# Designing a minibinder against a Peribacillus phage portal protein

An aspartate sits among the tyrosines, prolines and glycines of the site studied here, which is made mostly of loops, with short stretches of strand. The target is a phage portal protein from Peribacillus, possibly just one domain of it.

Target sequence: MKLAYKYDKNTLQYVPGGDILLNDNDPIPKWYTDNPPVTTGGQGMYKPKFVNGLWEEASENTIPIPPVLPKTEMEILQEDNLALKMAIAEMAEKIESEKIEMMLAVAELAELIKGGA

The starting binder has 83 residues and three helices: SLPPAERAAQQAGIEQMEAYYNSALHILQQILKNPSEEDRRRLEETIRIIEEFARDPSPAVAEAARSRLETIDRLMREARRRQ

This is the structural model for those sequences.
Amino acid sequence: MKLAYKYDKNTLQYVPGGDILLNDNDPIPKWYTDNPPVTTGGQGMYKPKFVNGLWEEASENTIPIPPVLPKTEMEILQEDNLALKMAIAEMAEKIESEKIEMMLAVAELAELIKGGA
Amino acid sequence: SLPPAERAAQQAGIEQMEAYYNSALHILQQILKNPSEEDRRRLEETIRIIEEFARDPSPAVAEAARSRLETIDRLMREARRRQ
Repeated sequence: MKLAYKYDKNTLQYVPGGDILLNDNDPIPKWYTDNPPVTTGGQGMYKPKFVNGLWEEASENTIPIPPVLPKTEMEILQEDNLALKMAIAEMAEKIESEKIEMMLAVAELAELIKGGA
Repeated sequence: SLPPAERAAQQAGIEQMEAYYNSALHILQQILKNPSEEDRRRLEETIRIIEEFARDPSPAVAEAARSRLETIDRLMREARRRQ
């Protein structure tokens, strides 16, 4: 089984929702193509035109926001885990920086005590 | 009717939804050629995104999303019937 994609006879633009299912050996009806309106990477094209047997995506002035597949629960958890690890690393850096500042302050006090003597 | 900014947001929503629809049809075609659990899962997730557009506050966006979902459902039912 295969899909056939409808385009307008006048504008040559893809008609979303006009898609039909055919048997593999069925002839492709007039104003349909079995060439899917997707980019090389498999992403759906925005308002593509069927020109010379190929889909051409809309001009740069109308380039759509590409579709973003939903994140799985695993991807969400992985992102949360990474964010937590980054927050812990930031806190560890602050602790180490405060430790260094404390060590310098102690060294300064030690010099003052020695000089005061 | 609508202010220019709201009209632009409505159009962007429709355009984004239709790109997900095109992706859903591509995944469906891959399933029809070579069934796979991963592609079935990808299709279901893509359909869920389109369903969110069917709940959009803009009636135009919601209606367009519903129409695309009806087409996907019809194609899937027809594919099952022919198996």

Every structure and outcome below is computed, and none has been measured. Helices 1 and 3 of the binder both reach that aspartate, the target's D19. Each mutant carries a replacement in the binder and is compared with the current lead, which at first is the starting design.

## 1. Q29R

Binder Q29, on helix 1, hydrogen-bonds to the target's Y5. Arginine here is predicted to destabilize the complex. No reliable pose emerges, and the longer, charged side chain may fit poorly where a neutral amide serves.

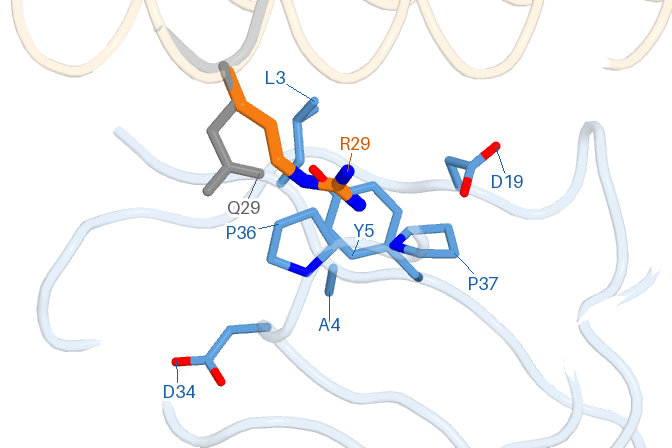
Q29R is overlaid on the earlier pose near target L3, Y5 and D19, with the old side chain gray, the new one orange and target residues blue. Throughout, dashed lines are the polar contacts of just the one model drawn; the text counts only contacts that most of the models share.

## 2. E45R

On helix 2, binder E45 rests against target P70. Reversing its charge leaves predicted binding about the same, and the lead stands. The pose shifts: the arginine forms a salt bridge with target E93 and binder A8 meets target P66, while binder A19 and Y20 leave target P67. These gains and losses may cancel.

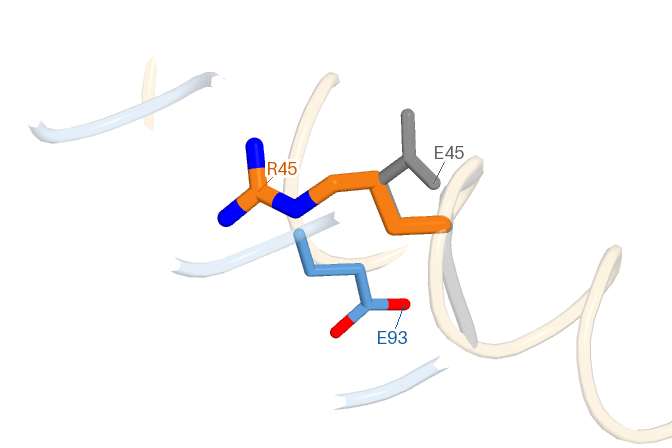
E45R is shown with target E93, the old binder overlaid on the new pose.

## 3. S23F

Binder S23, on helix 1, hydrogen-bonds to the backbone of target G44. The phenylalanine mutant is expected to be a weaker binder. Its placement is uncertain, but the ring cannot make that bond and is probably too large to sit so near the loop.

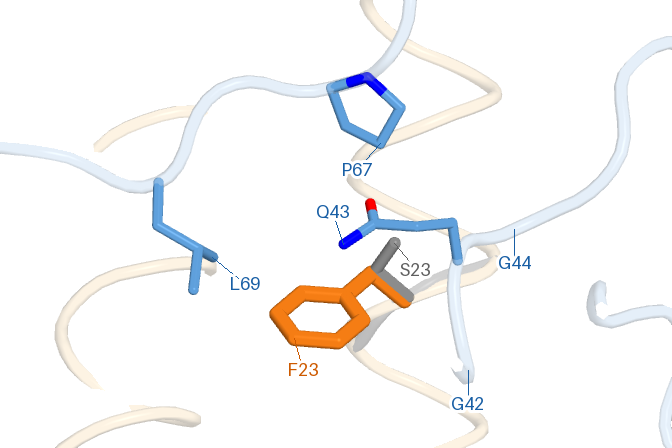
S23F is overlaid on the earlier pose beside target G42, Q43 and G44.

## 4. E18I

Binder E18 lies against target P16 from helix 1. With isoleucine, the design is predicted to bind more weakly. There is no dependable pose to inspect, though a branched, nonpolar side chain may suit this spot less well than a polar one.

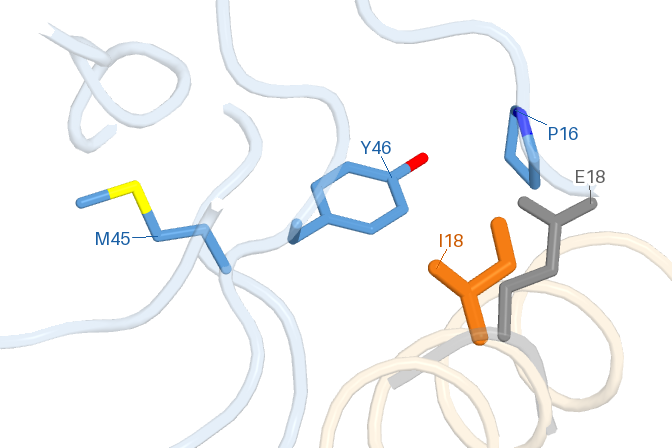
E18I is overlaid on the earlier pose with target P16, M45 and Y46.

## 5. L25R

Binder L25, on helix 1, nestles against target Y5 and D19. Arginine is predicted to destabilize the complex, and the binder finds no convincing position. Pairing with target D19 might seem attractive, but the leucine's compact, nonpolar fit probably matters more.

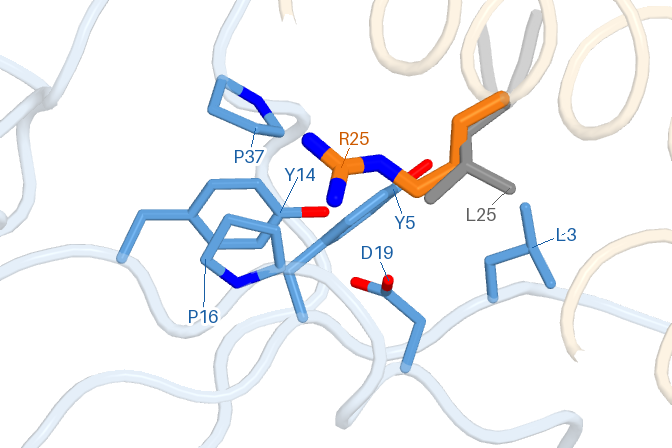
L25R is overlaid on the earlier pose among target Y5, Y14 and D19.

## 6. L25F

Phenylalanine now replaces the same binder leucine, next to target Y5 and D19. Weaker binding is predicted, with no trustworthy pose. Being hydrophobic is apparently not enough, and the space may be too tight for a rigid ring.

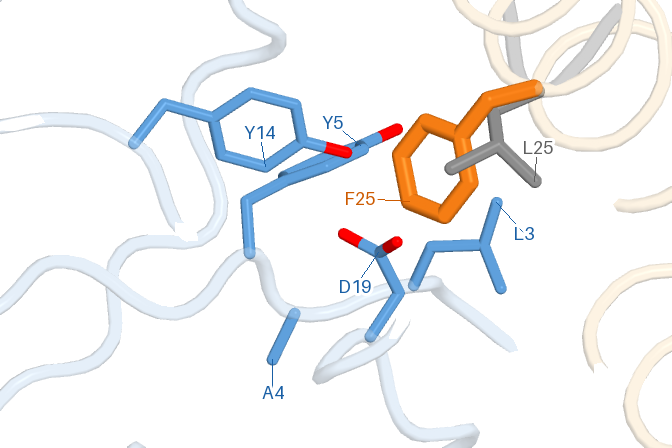
L25F is overlaid on the earlier pose near target L3, Y5 and D19.

## 7. L28F

Binder L28, on helix 1, only grazes target L3. Phenylalanine makes no clear difference to predicted stability and is not kept. The ring does settle against target L3, but binder L32 loses its hold on that residue, so one contact may simply substitute for another.

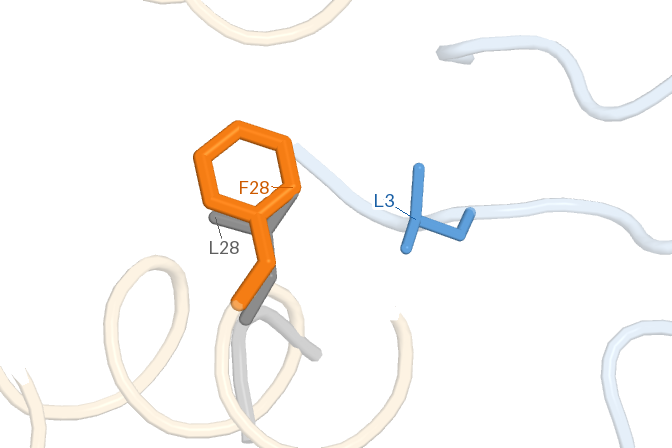
L28F is shown beside target L3.

## 8. Y21P

From helix 1, binder Y21 leans on target P16 and hydrogen-bonds to target D19 and the backbone of G17. The proline mutant is expected to be a weaker binder. No pose is well supported. Proline removes both ring and hydroxyl, and it probably distorts the helix too.

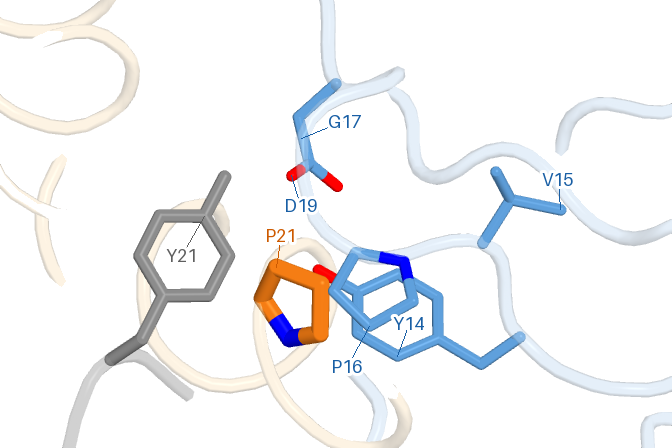
Y21P is overlaid on the earlier pose with target P16, G17 and D19.

## 9. L25D

Aspartate takes the place of binder L25, which contacts target Y5 and D19. This replacement is predicted to destabilize the complex and leaves the pose unresolved. It gives up nonpolar surface and would probably bring like charges together at target D19.

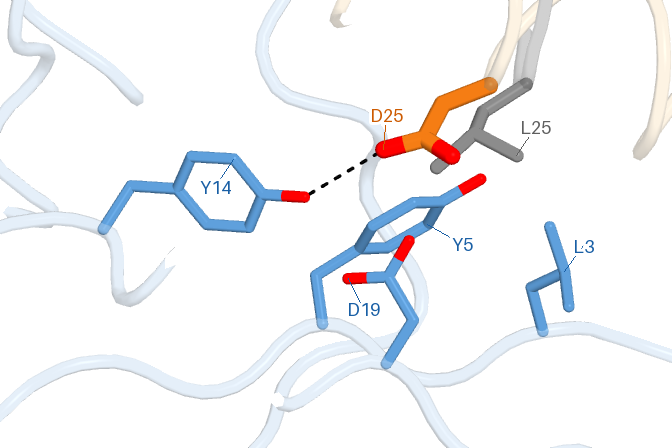
L25D is shown with target L3, Y5, Y14 and D19.

## 10. S23D

Binder S23, the partner of target G44's backbone, becomes aspartate. The mutant is predicted to bind more weakly, without a reliable pose. A carboxylate cannot donate a hydrogen bond as serine does. Taken with S23F, this suggests that the position needs something small and neutral.

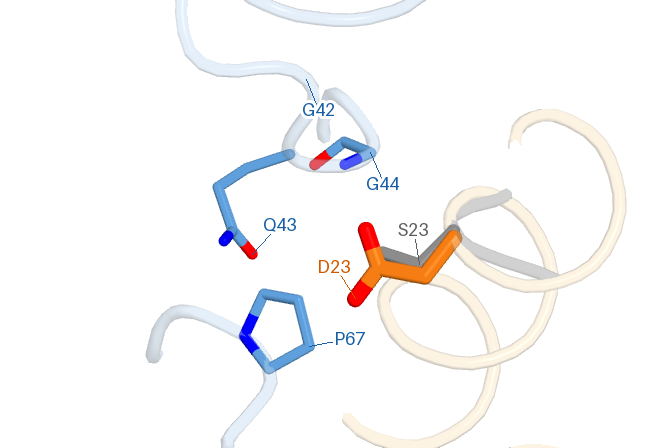
S23D is overlaid on the earlier pose beside target G42, Q43 and G44.

## 11. R82I

Near the end of helix 3, binder R82 lies against target M1 and L21 and hydrogen-bonds to target N23 and the L21 backbone. Isoleucine is expected to make a weaker binder. The model cannot place it with confidence, plausibly because isoleucine has neither arginine's reach nor its hydrogen-bond donors.

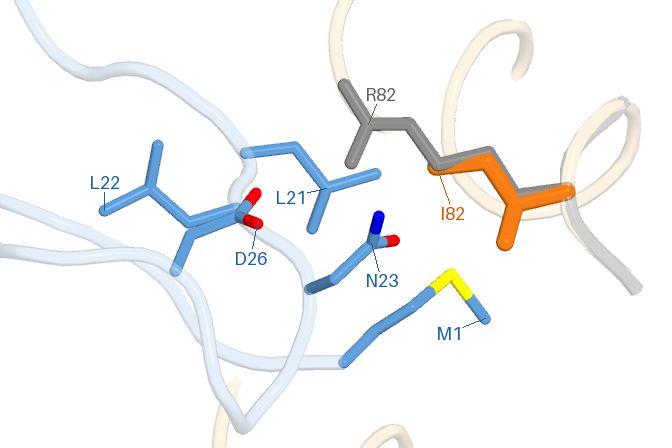
R82I is overlaid on the earlier pose near target M1, L21 and N23.

## 12. Y20E

Binder Y20, on helix 1, covers target P67 and V68 and hydrogen-bonds to the V68 backbone. Glutamate is predicted to destabilize the complex. The resulting pose is uncertain, but this proline-rich stretch likely suits an aromatic ring better than a charge.

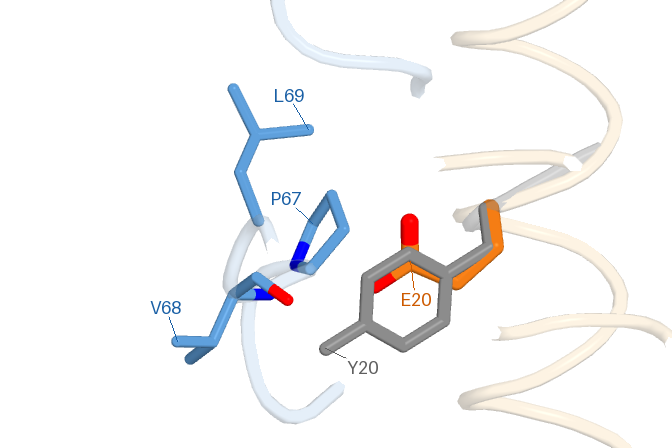
Y20E is overlaid on the earlier pose with target P67, V68 and L69.

## 13. E18R

Arginine replaces binder E18, which touches target P16. Binding is predicted to weaken, and no credible pose results. The side chain may be too long, or its charge may be unwelcome near target K47.

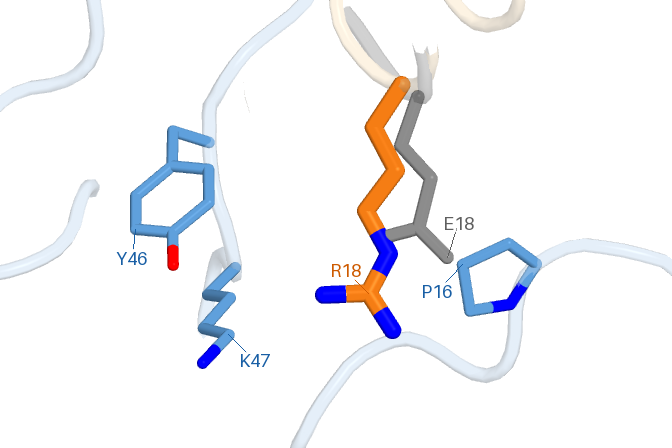
E18R is overlaid on the earlier pose near target P16, Y46 and K47.

## 14. N22V

Binder N22, on helix 1, contacts target Y14 and G44 and hydrogen-bonds to the backbone of target M45. The valine mutant is predicted to bind much more tightly and becomes the current lead.

Valine gives up the hydrogen bond, keeps target Y14 and G44, and adds target P37. Elsewhere, binder Q83 meets target M1 and binder L32 leaves target L3. A small nonpolar group probably suits the space between tyrosine and proline better than an amide, which is costly to strip of water.

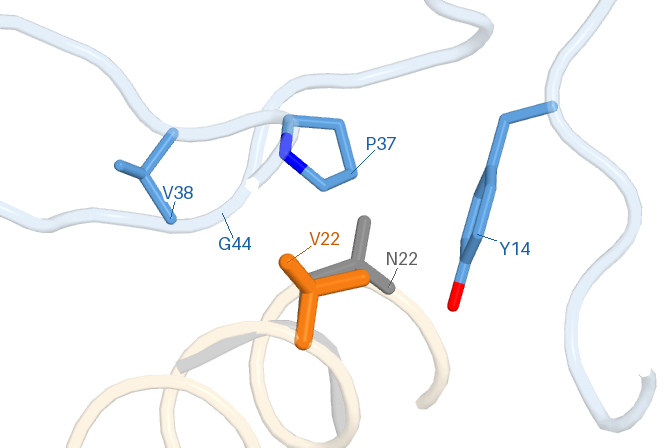
N22V is shown among target Y14, P37 and G44, the old binder overlaid on the new pose.

## 15. E37P

Binder E37, near the start of helix 2, has no lasting contact with the target. Proline is predicted to stabilize the complex and joins N22V in the current lead. It makes no steady contact either, although the pose shifts and binder L32 regains target L3. The contacts do not clearly explain the gain. Proline is often comfortable in a helix's first turn and may stiffen the binder there.

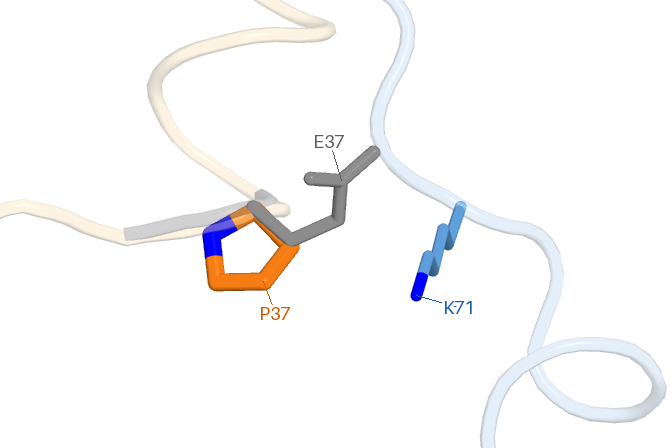
E37P is shown with target K71, the old binder overlaid on the new pose.

## 16. E18N

In the current lead, binder E18 touches target P16 and Y46. With asparagine the design is expected to be a stronger binder, and it takes over as lead.

Asparagine keeps only target P16, while binder A19 picks up target Y46. Binder Q29 moves from target Y5 to K2 and the L3 backbone, and binder L32 loses target L3. A short, neutral, polar side chain may let helix 1 settle better. That fits the isoleucine and arginine results, although those came from an earlier lead.

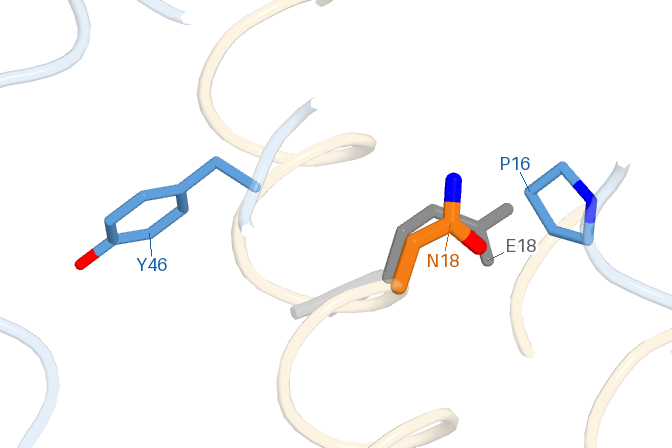
E18N is shown beside target P16 and Y46.

## 17. T71S

Binder T71, on helix 3, sits against target G17. Predicted binding is essentially unchanged with serine, so the lead stays. Serine only brushes the glycine, and binder Q29 returns from target K2 and L3 to Y5. The threonine's methyl group seems to contribute little.

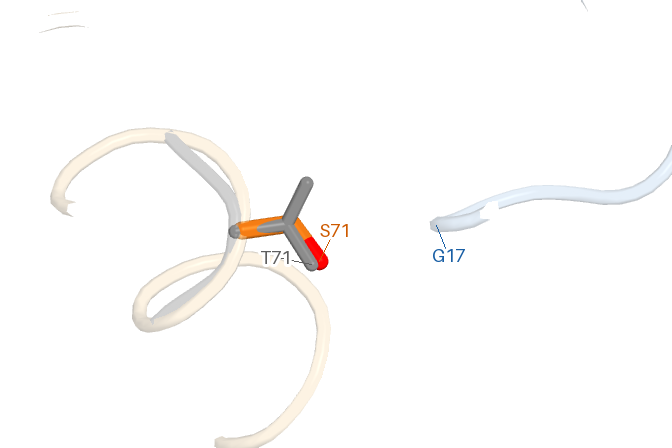
T71S is shown next to target G17.

## 18. L75Y

Binder L75, on helix 3, fits against target L3, D19 and I20. Tyrosine is predicted to destabilize the complex severely.

The ring keeps target L3 and D19 and adds a hydrogen bond to the D19 backbone, but it loses I20. Binder E15 also loses its packing on target Y46, binder Y21 loses its bond to target G17, and binder Q29 trades target K2 for a bond to Y5. The added bulk probably disturbs the seating of helix 1, at a cost the new bond cannot repay.

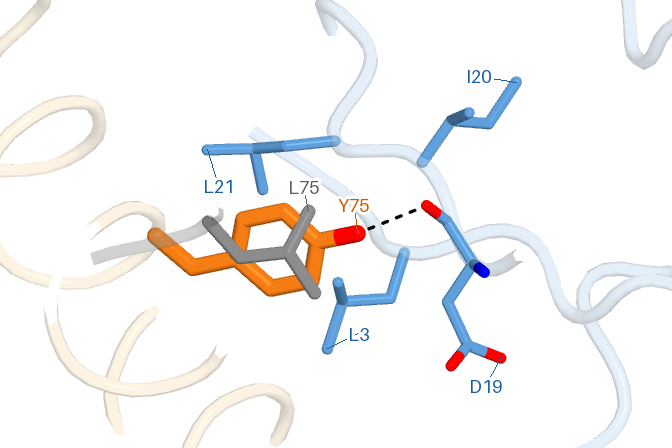
L75Y is shown among target L3, D19, I20 and L21.

## 19. R42M

In the current lead, binder R42 on helix 2 lies along target L69 and P70 and hydrogen-bonds to the V68 backbone. Methionine is predicted to bind about as tightly and is not carried forward. It contacts target V68, L69 and P70, so nonpolar packing may make up for the missing bond. Binder Q29 again swaps target K2 and L3 for Y5.

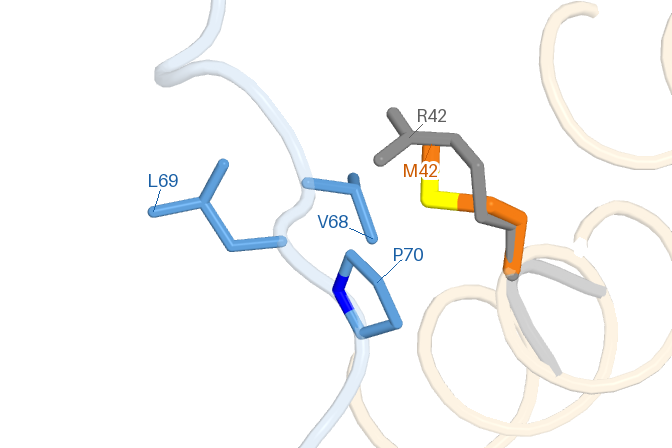
R42M is shown with target V68, L69 and P70, the old binder overlaid on the new pose.

## What the predictions favor

The best design overall is E18N+N22V+E37P. It has a confidently modelled interface and is predicted to bind much more tightly than the starting design.

Final sequence: SLPPAERAAQQAGIEQMNAYYVSALHILQQILKNPSPEDRRRLEETIRIIEEFARDPSPAVAEAARSRLETIDRLMREARRRQ

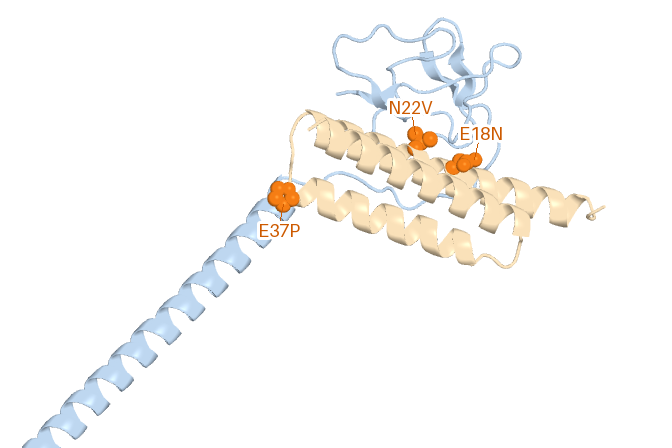
The final complex is shown with the target pale blue, the binder pale orange and the side chains that differ from the start as orange spheres.

Helix 1 carries most of the interface. The predictions favor a small nonpolar residue at binder position 22, against target Y14, P37 and G44, and a short neutral amide at 18, beside target P16. They also favor keeping binder Y21 on the target's P16–D19 loop, Y20 on the proline-rich stretch, S23 at the G44 backbone and L25 against Y5 and D19. Binder Q29 is preferred over arginine, though its partner varies.

On helix 3, binder L75 supplies a compact fit against target L3 and I20, and R82 supplies reach and hydrogen bonding toward target N23. Proline is favored at binder position 37, perhaps indirectly. Binder positions 28, 42, 45 and 71 tolerate the replacements tried, with no clear gain.

The predictions argue against added bulk at binder positions 23, 25 and 75, new charges at 20, 23, 25 and 29, isoleucine or arginine at 18, isoleucine at 82 and proline at 21. At this site, they tend to favor a side chain of the right size and shape over one that simply offers another hydrogen bond.